# A DUF86 domain-containing protein and its minibinder, one substitution at a time

The target is a DUF86 domain-containing protein from *Methanosarcina acetivorans*.

Target sequence: MRQEVIDKLELLEGYIAVLKDLQQYSFEEIEQNYVLRGAVERYLQISLECMLDIGEIIISMEKIKRPQSYKEIFRTLGENGILPETFARKIEPAVGFRNILVHMYAKVEVDKLYEKLQNGIEDMEDFIEYVARFLAERED

Starting binder sequence: SDLFRAKELSFDEFMDAIDELVRLVKEEGAFEDESPFEIEDALMDYVLAYAELLTDEDGEMILRIDLDGTDEEIARRFIRARQ

Predicted starting complex, target first:
Amino acid sequence: MRQEVIDKLELLEGYIAVLKDLQQYSFEEIEQNYVLRGAVERYLQISLECMLDIGEIIISMEKIKRPQSYKEIFRTLGENGILPETFARKIEPAVGFRNILVHMYAKVEVDKLYEKLQNGIEDMEDFIEYVARFLAERED
Amino acid sequence: SDLFRAKELSFDEFMDAIDELVRLVKEEGAFEDESPFEIEDALMDYVLAYAELLTDEDGEMILRIDLDGTDEEIARRFIRARQ
Repeated sequence: MRQEVIDKLELLEGYIAVLKDLQQYSFEEIEQNYVLRGAVERYLQISLECMLDIGEIIISMEKIKRPQSYKEIFRTLGENGILPETFARKIEPAVGFRNILVHMYAKVEVDKLYEKLQNGIEDMEDFIEYVARFLAERED
Repeated sequence: SDLFRAKELSFDEFMDAIDELVRLVKEEGAFEDESPFEIEDALMDYVLAYAELLTDEDGEMILRIDLDGTDEEIARRFIRARQ
């Protein structure tokens, strides 16, 4: 399970690298190019899903009570000290955004996709750092 | 109660309402072999068909939803539609 978390952190780093490359495009370039818009949507979605997957694996690895909903994953990580509780609460709305990307295909306005692209990646990087720090502390 | 009748919900409020619907579906004894995440996703699909994605005055995304019925009626309709 520890190695599975490490492997998924590497995947998430790769997804973030793609999102960072997409940040170089202007709002107008993304608005006018369906392929770029689709890439932004897809990589935001799979990055958020990867974070949820990592959370579920850690909960299982630490023998914490299995969550019954996606929202419970980040809250459970915060309550059990894997993430700072304030950070866990900060990122809980990302579950809602992931659900919109999955269930309301093509309904998200380009300005919201652009905002998440420009402003949402730092939280994903912070997530990686907290999880990596947690794994290092539990190595022994 | 009426979780989704003429409501404007934050994502956090929407997720709480979906969690309540999941509980009601489970109380009916439906889909006991399915993952709770699968039921949650399916309920979101069902409810979000009646939703509009908006921006509030603070620039935050919200959902405007108008789905008729009490929570229990919605849960039973969902079970019937999914079976």

Every structure here is a computed model, and every effect on binding comes from a computational score of the interface, not from an experiment.

## K26R and L53V

The first step made two substitutions in the binder. K26, on helix 1, had no steady contact with the target. L53, on strand 2, packed against the target's V108. What would you expect from two such conservative changes?

Predicted binding was far stronger than for the starting design, so both were carried forward. R26 only grazed the target's Q68, while V53 now packed on M104 and K107. Nearby, F11 gained N99 and M15 gained G96. A smaller side chain at 53 may have let the strand settle differently, but the two changes were never separated.

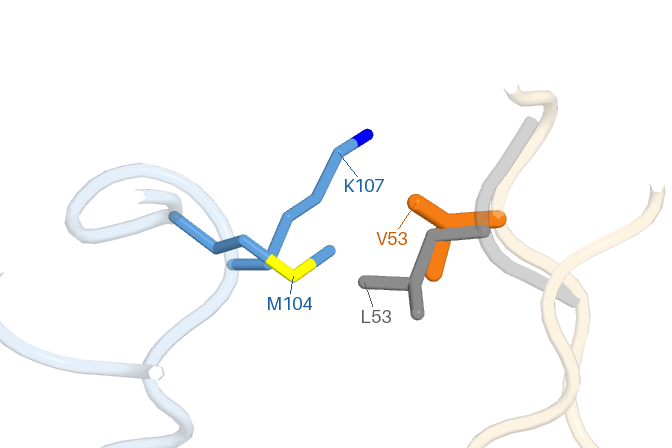
L53V, with the old binder laid onto the new pose: old side chain in gray, new one in orange, and the target's M104 and K107 in blue. The close-ups each come from a single predicted structure, whose polar contacts are dashed; the description keeps to bonds found in a majority of the models.

## M44F

M44 sits on helix 2 of the binder, where it packed against N99 and H103 on the target. This step replaced it with phenylalanine, trading a flexible side chain for a flat aromatic one.

The variant was expected to be a stronger binder, and F44 joined the running best. It kept N99 and H103 and added M104, while its neighbor L48 picked up H103. The likely reason is that the aromatic ring offers a broad nonpolar surface to this patch.

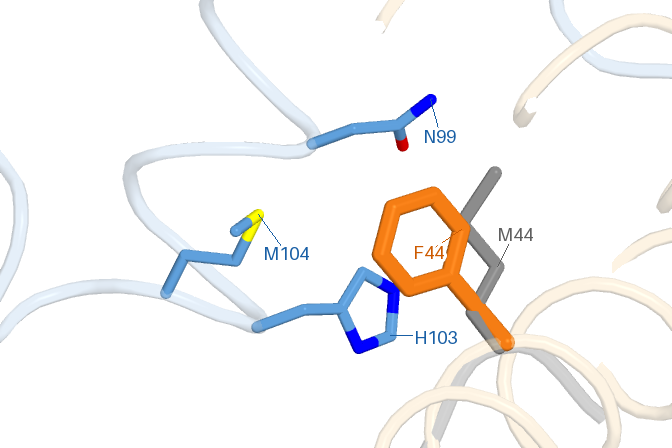
M44F, shown with the target's N99, H103 and M104.

## R26T and D41Q

Next came another pair. R26, from the first step, now made a hydrogen bond to the target's Q68. D41, on helix 2, was busier: it hydrogen-bonded to Y70 and H103, packed on both, and formed a salt bridge with R98. Glutamine is also polar, but it carries no charge.

Predicted binding was far weaker, and the running best stayed as it was. The model gave no trustworthy placement for either new side chain, so there are no new contacts to read. Losing the negative charge opposite R98 is a plausible cause, although R26T changed at the same time and may share the blame.

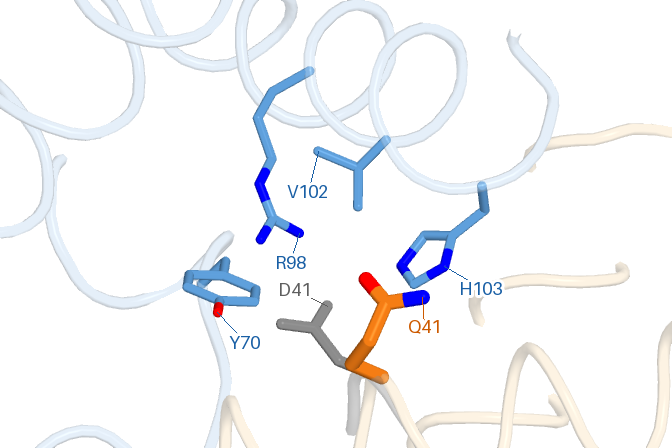
D41Q, with the variant laid onto the earlier design's pose, near the target's Y70, R98, V102 and H103.

## F11L and L63Q

F11, on helix 1, packed on the target's G96, I100 and M104. L63, on strand 3, made only slight contact with M104. The step shortened the first side chain and made the second polar.

Predicted binding was about the same, so neither substitution was kept. L11 held on to G96 and I100 but lost M104, which Q63 now packed against. M15 and M61 also gained contacts, with V95 and with I100 and K107 respectively. One reading is that these gains offset what the smaller L11 gave up.

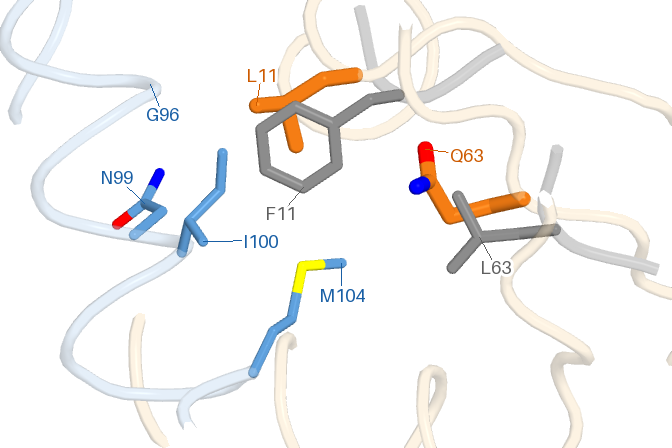
F11L and L63Q, shown with the target's G96, N99, I100 and M104.

## F44L

Back to position 44, this time alone. In the running best, F44 packed on N99, H103 and M104. Leucine is still nonpolar, but it is smaller and has no ring.

This variant was expected to be a far weaker binder, and F44 stayed. L44 touched only H103. M15 lost its contact with G96, and L48 lost H103. Since leucine is nonpolar too, the inference is that this spot depends on the size or aromatic character of phenylalanine, and not simply on greasiness.

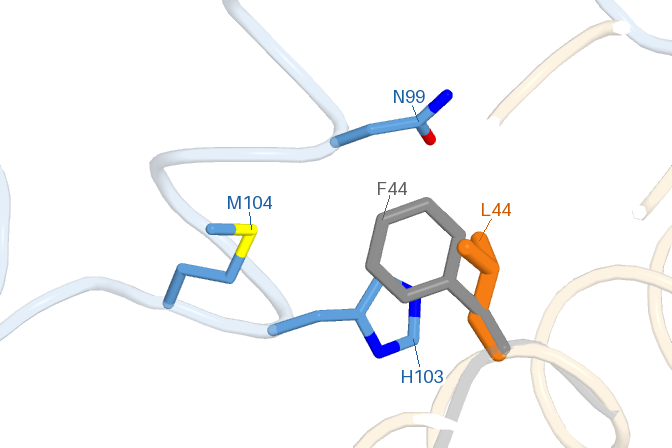
F44L, shown with the target's N99, H103 and M104.

## P36D and F44M

P36 opens the stretch of helix 2 that faces the target, and it packed on R66 and Q68. This step made it aspartate, and also returned position 44 to the methionine of the starting design.

Predicted binding was far weaker, and the running best was unchanged. Neither new residue could be placed reliably. Methionine at 44 had already looked weaker than phenylalanine, but the drop here was larger than that earlier gain, so P36D probably contributed. How it did so the model does not show.

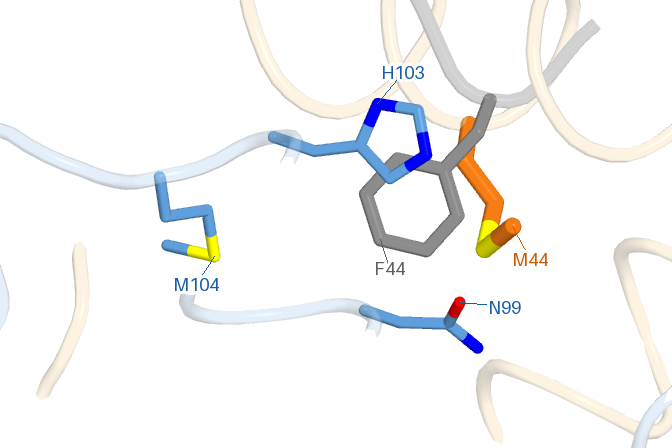
F44M, shown with the target's N99, H103 and M104.

## E40L and F44T

E40, one helical turn before F44, packed on the target's S69 and Y70, and its side chain hydrogen-bonded to the backbone of Y70. Here it became leucine, while F44 became threonine, which is small and partly polar.

The pair was predicted to bind far more weakly and was dropped. L40 kept only its packing on Y70, and T44 kept only H103. P36 lost both R66 and Q68. Leucine cannot make a side-chain hydrogen bond, and threonine covers less surface, so both changes could have hurt; this step cannot divide the cost between them.

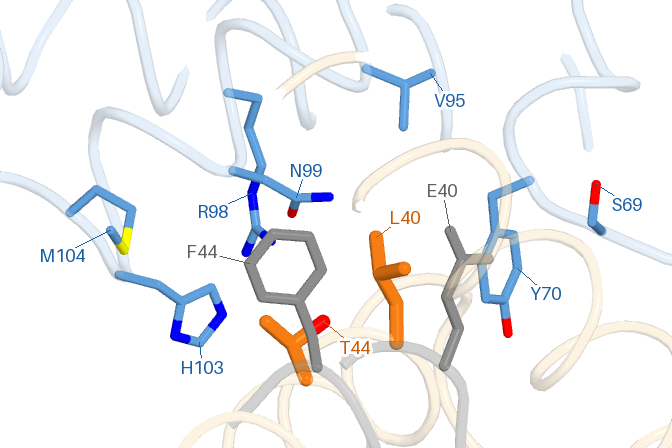
E40L and F44T, shown with the target's S69, Y70, V95, R98, N99, H103 and M104.

## D19H

D19, on helix 1, formed a salt bridge with the target's K71. The substitution put histidine there, alone.

Predicted binding was far weaker, and D19 stayed. H19 still packed on K71, and on S69 as well, but the salt bridge was gone. Contact was not the thing missing; the likelier loss is negative charge beside a positively charged lysine.

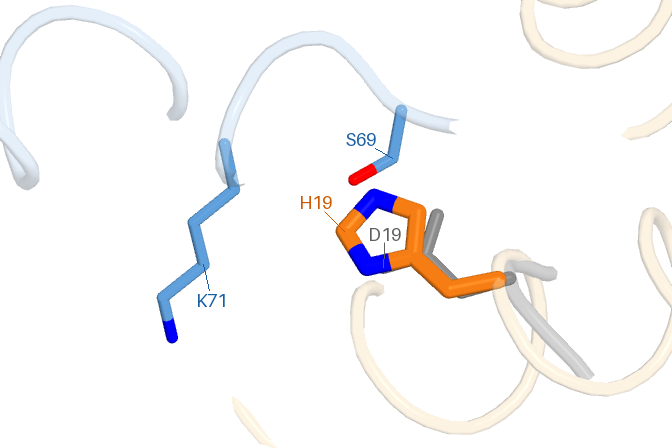
D19H, shown with the target's S69 and K71.

## F37V

F37, on helix 2, reached a wide set of target residues: E56, P67, S69, Y70 and I73. Valine is nonpolar as well, but much smaller.

Predicted binding was essentially unchanged, so F37 remained in the running best. V37 packed only on S69 and Y70. Three contacts vanished at no visible cost, which suggests that the contact with S69 and Y70 matters most here, or that the rest of the interface compensated.

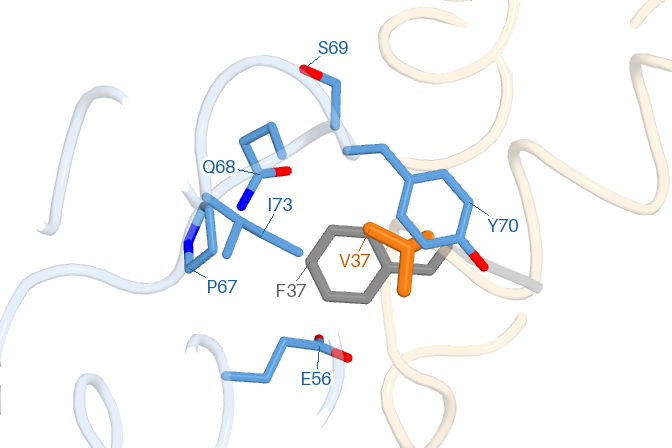
F37V, shown with the target's E56, P67, Q68, S69, Y70 and I73.

## F37D and F44A

The same F37 was changed again, now to aspartate, together with F44 to alanine. Between them, the two phenylalanines covered target residues from E56 to M104.

The double variant was expected to be a far weaker binder, and it was set aside. Its pose was too uncertain to give contacts. Alanine removes most of the side chain at 44, and aspartate puts a charge where a nonpolar group had packed; either could account for the loss.

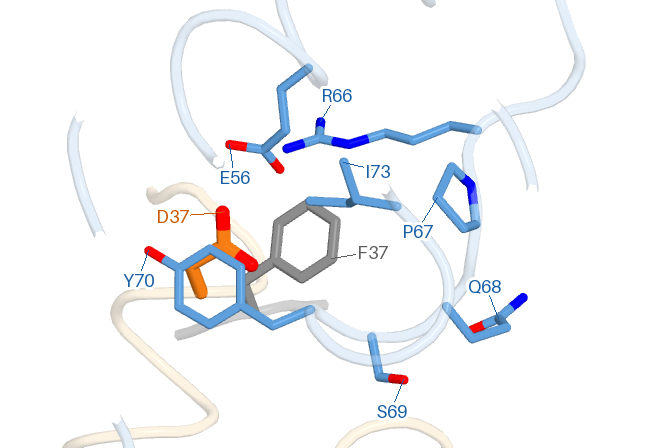
F37D, shown with the target's E56, R66, P67, Q68, S69, Y70 and I73.

## F11L and T55R

F11L returned, with a new partner. F11 still packed on G96, I100 and M104, while T55, on strand 2, had no steady contact with the target. Arginine there is long and positively charged.

Predicted binding was stronger, and both substitutions were carried forward. L11 again kept G96 and I100. R55 formed a salt bridge with E109, packed on it, and hydrogen-bonded to the backbone of K107. D12 also gained a salt bridge with K71. Because F11L had brought no gain alongside L63Q, the new charge pairing at R55 is the more likely source, though T55R was not tested by itself.

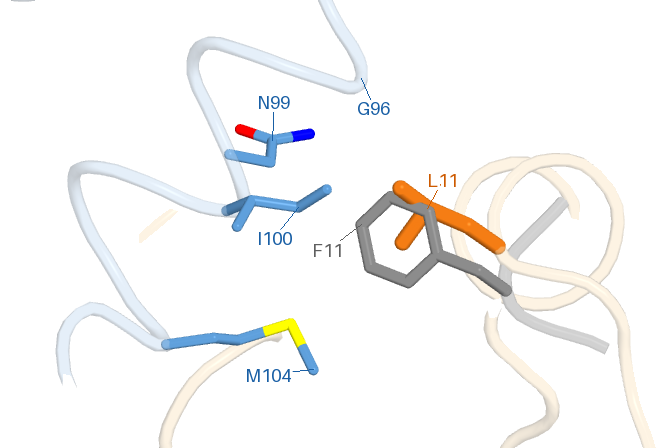
F11L, shown with the target's G96, N99, I100 and M104.

## M61I and T70D

M61, on strand 3, packed on I100 and M104. T70, in a loop, had no steady contact. The step made them isoleucine and aspartate.

Predicted binding held level, and the running best kept M61 and T70. I61 packed on the same two target residues, and D70 still touched nothing steadily. D12 lost its salt bridge with K71, with no clear penalty. At 61, one nonpolar side chain seems to have stood in for another.

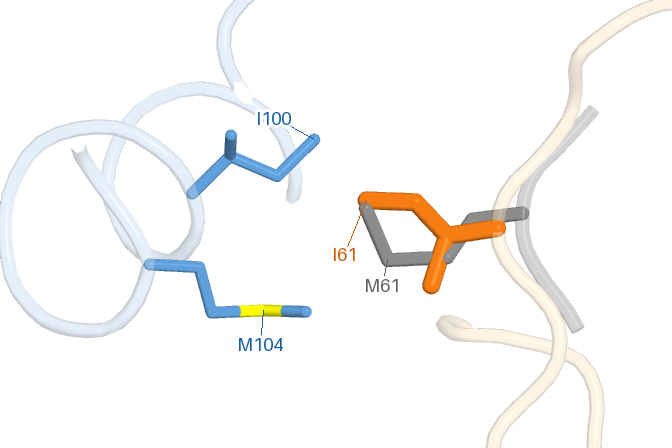
M61I, shown with the target's I100 and M104.

## F37R and G59N

F37 came up once more, now as arginine. G59, on strand 3, had no steady contact and became asparagine.

This pair was expected to bind far more weakly, and it was not kept. Yet R37 looked busy: it packed on L52 and Y70, formed salt bridges with D53 and E56, and hydrogen-bonded to Y70 through both side chain and backbone. N59 hydrogen-bonded to E109. Only P36's contact with Q68 was lost. The contacts do not explain so large a drop.

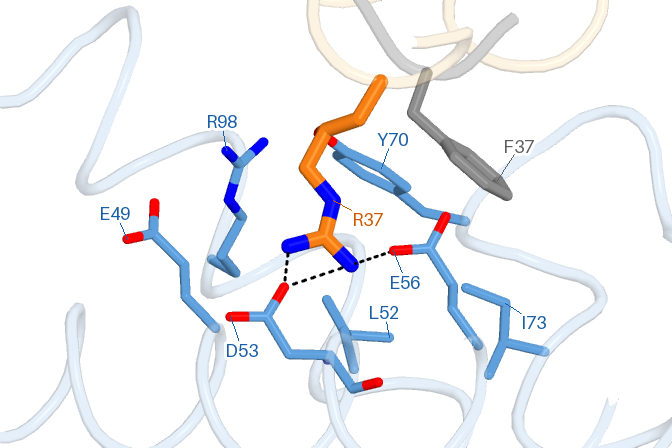
F37R, shown with the target's E49, L52, D53, E56, Y70, I73 and R98.

## M15E and F31L

M15, on helix 1, packed on K71, V95 and G96. F31, in a loop, had no steady contact. They became glutamate and leucine.

Predicted binding was about the same, so M15 and F31 stayed. E15 gave up V95 and G96, but formed a salt bridge with K71 and a hydrogen bond to N99. L31 remained out of steady contact. The new polar contacts probably paid for the lost nonpolar ones.

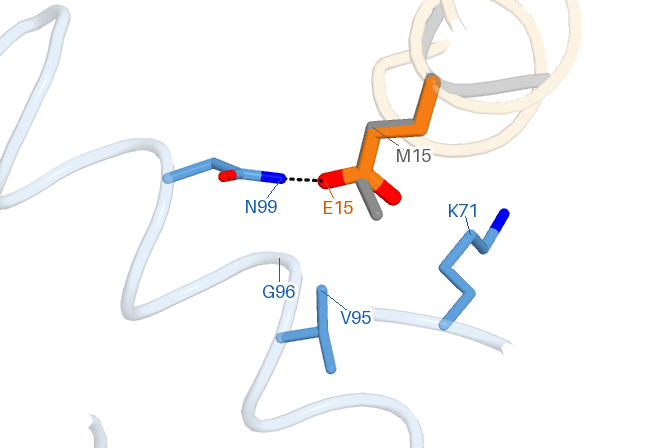
M15E, shown with the target's K71, V95, G96 and N99.

## E40M and F44N

E40 still held S69 and Y70, including the backbone of Y70, and F44 still packed on N99, H103 and M104. Methionine and asparagine replaced them.

The result was far weaker predicted binding, and both originals stayed. No dependable pose emerged. Losing the hydrogen bond at 40 and the ring at 44 are both reasonable suspects.

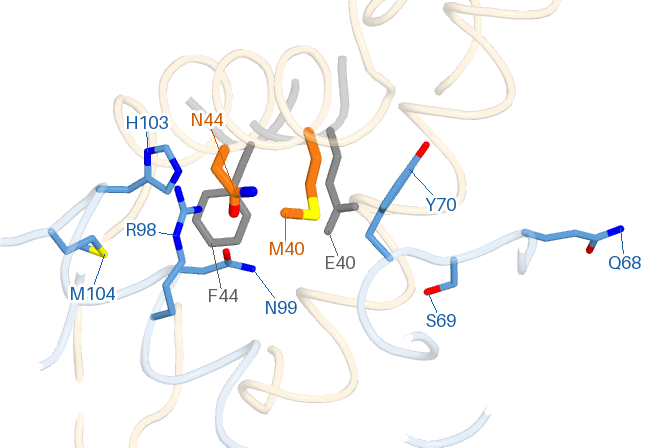
E40M and F44N, shown with the target's Q68, S69, Y70, R98, N99, H103 and M104.

## F44N

The same asparagine was then tried without E40M.

Predicted binding was weaker, but not by as much as with the pair, and the running best was unchanged. N44 packed only on H103, losing N99 and M104. A small polar side chain probably fills this patch poorly. The comparison also suggests that E40M added a cost of its own.

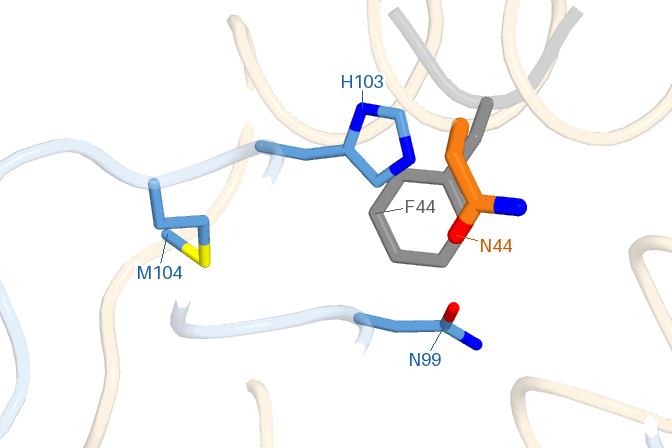
F44N, shown with the target's N99, H103 and M104.

## The best design

The best design overall was the one that took up F11L and T55R, on top of K26R, L53V and M44F. Its predicted binding was far stronger than that of the starting design.

Final binder sequence: SDLFRAKELSLDEFMDAIDELVRLVREEGAFEDESPFEIEDALFDYVLAYAEVLRDEDGEMILRIDLDGTDEEIARRFIRARQ

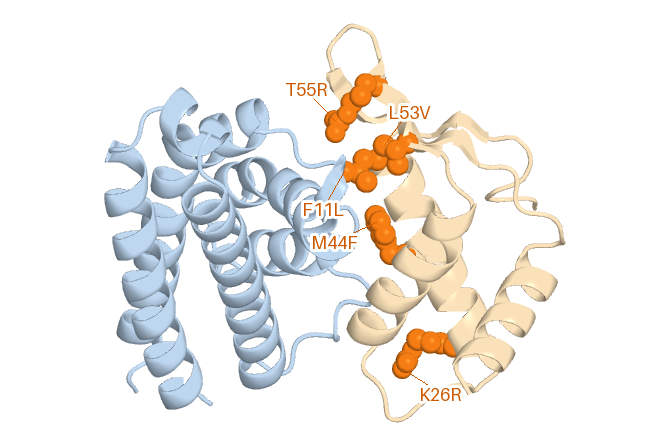
The whole final complex, with the target in pale blue, the binder in pale orange, and the side chains that differ from the start as orange spheres.

## What this target wants from a binder

The predictions favor a phenylalanine at position 44, against the target's N99, H103 and M104. Methionine, leucine and asparagine were each predicted weaker there in single swaps, and the variants with threonine or alanine fared badly too, though always with a second change.

Around the target's K71 and R98, they favor negative charge. D19 is the clearest case, since it was tested alone. D41 and E40 look important as well, one for its salt bridge with R98 and the other for its hydrogen bond to the backbone of Y70, but each was changed only alongside another residue.

Position 37 seems to want a nonpolar side chain and to tolerate a smaller one. Aspartate and arginine there both came with large predicted losses, again in pairs. P36 is probably best left alone, on similarly shared evidence.

Other positions are more forgiving. Leucine serves at 11, isoleucine matched methionine at 61, and glutamate at 15 broke even by pairing with K71. At the edge, an arginine at 55 facing E109 is a promising addition, and valine at 53 belongs to a favorable pair.

The main things to avoid are shrinking the side chain at 44 and removing the acids that face the target's positive charges. F37R adds a caution: a longer list of contacts does not guarantee stronger predicted binding.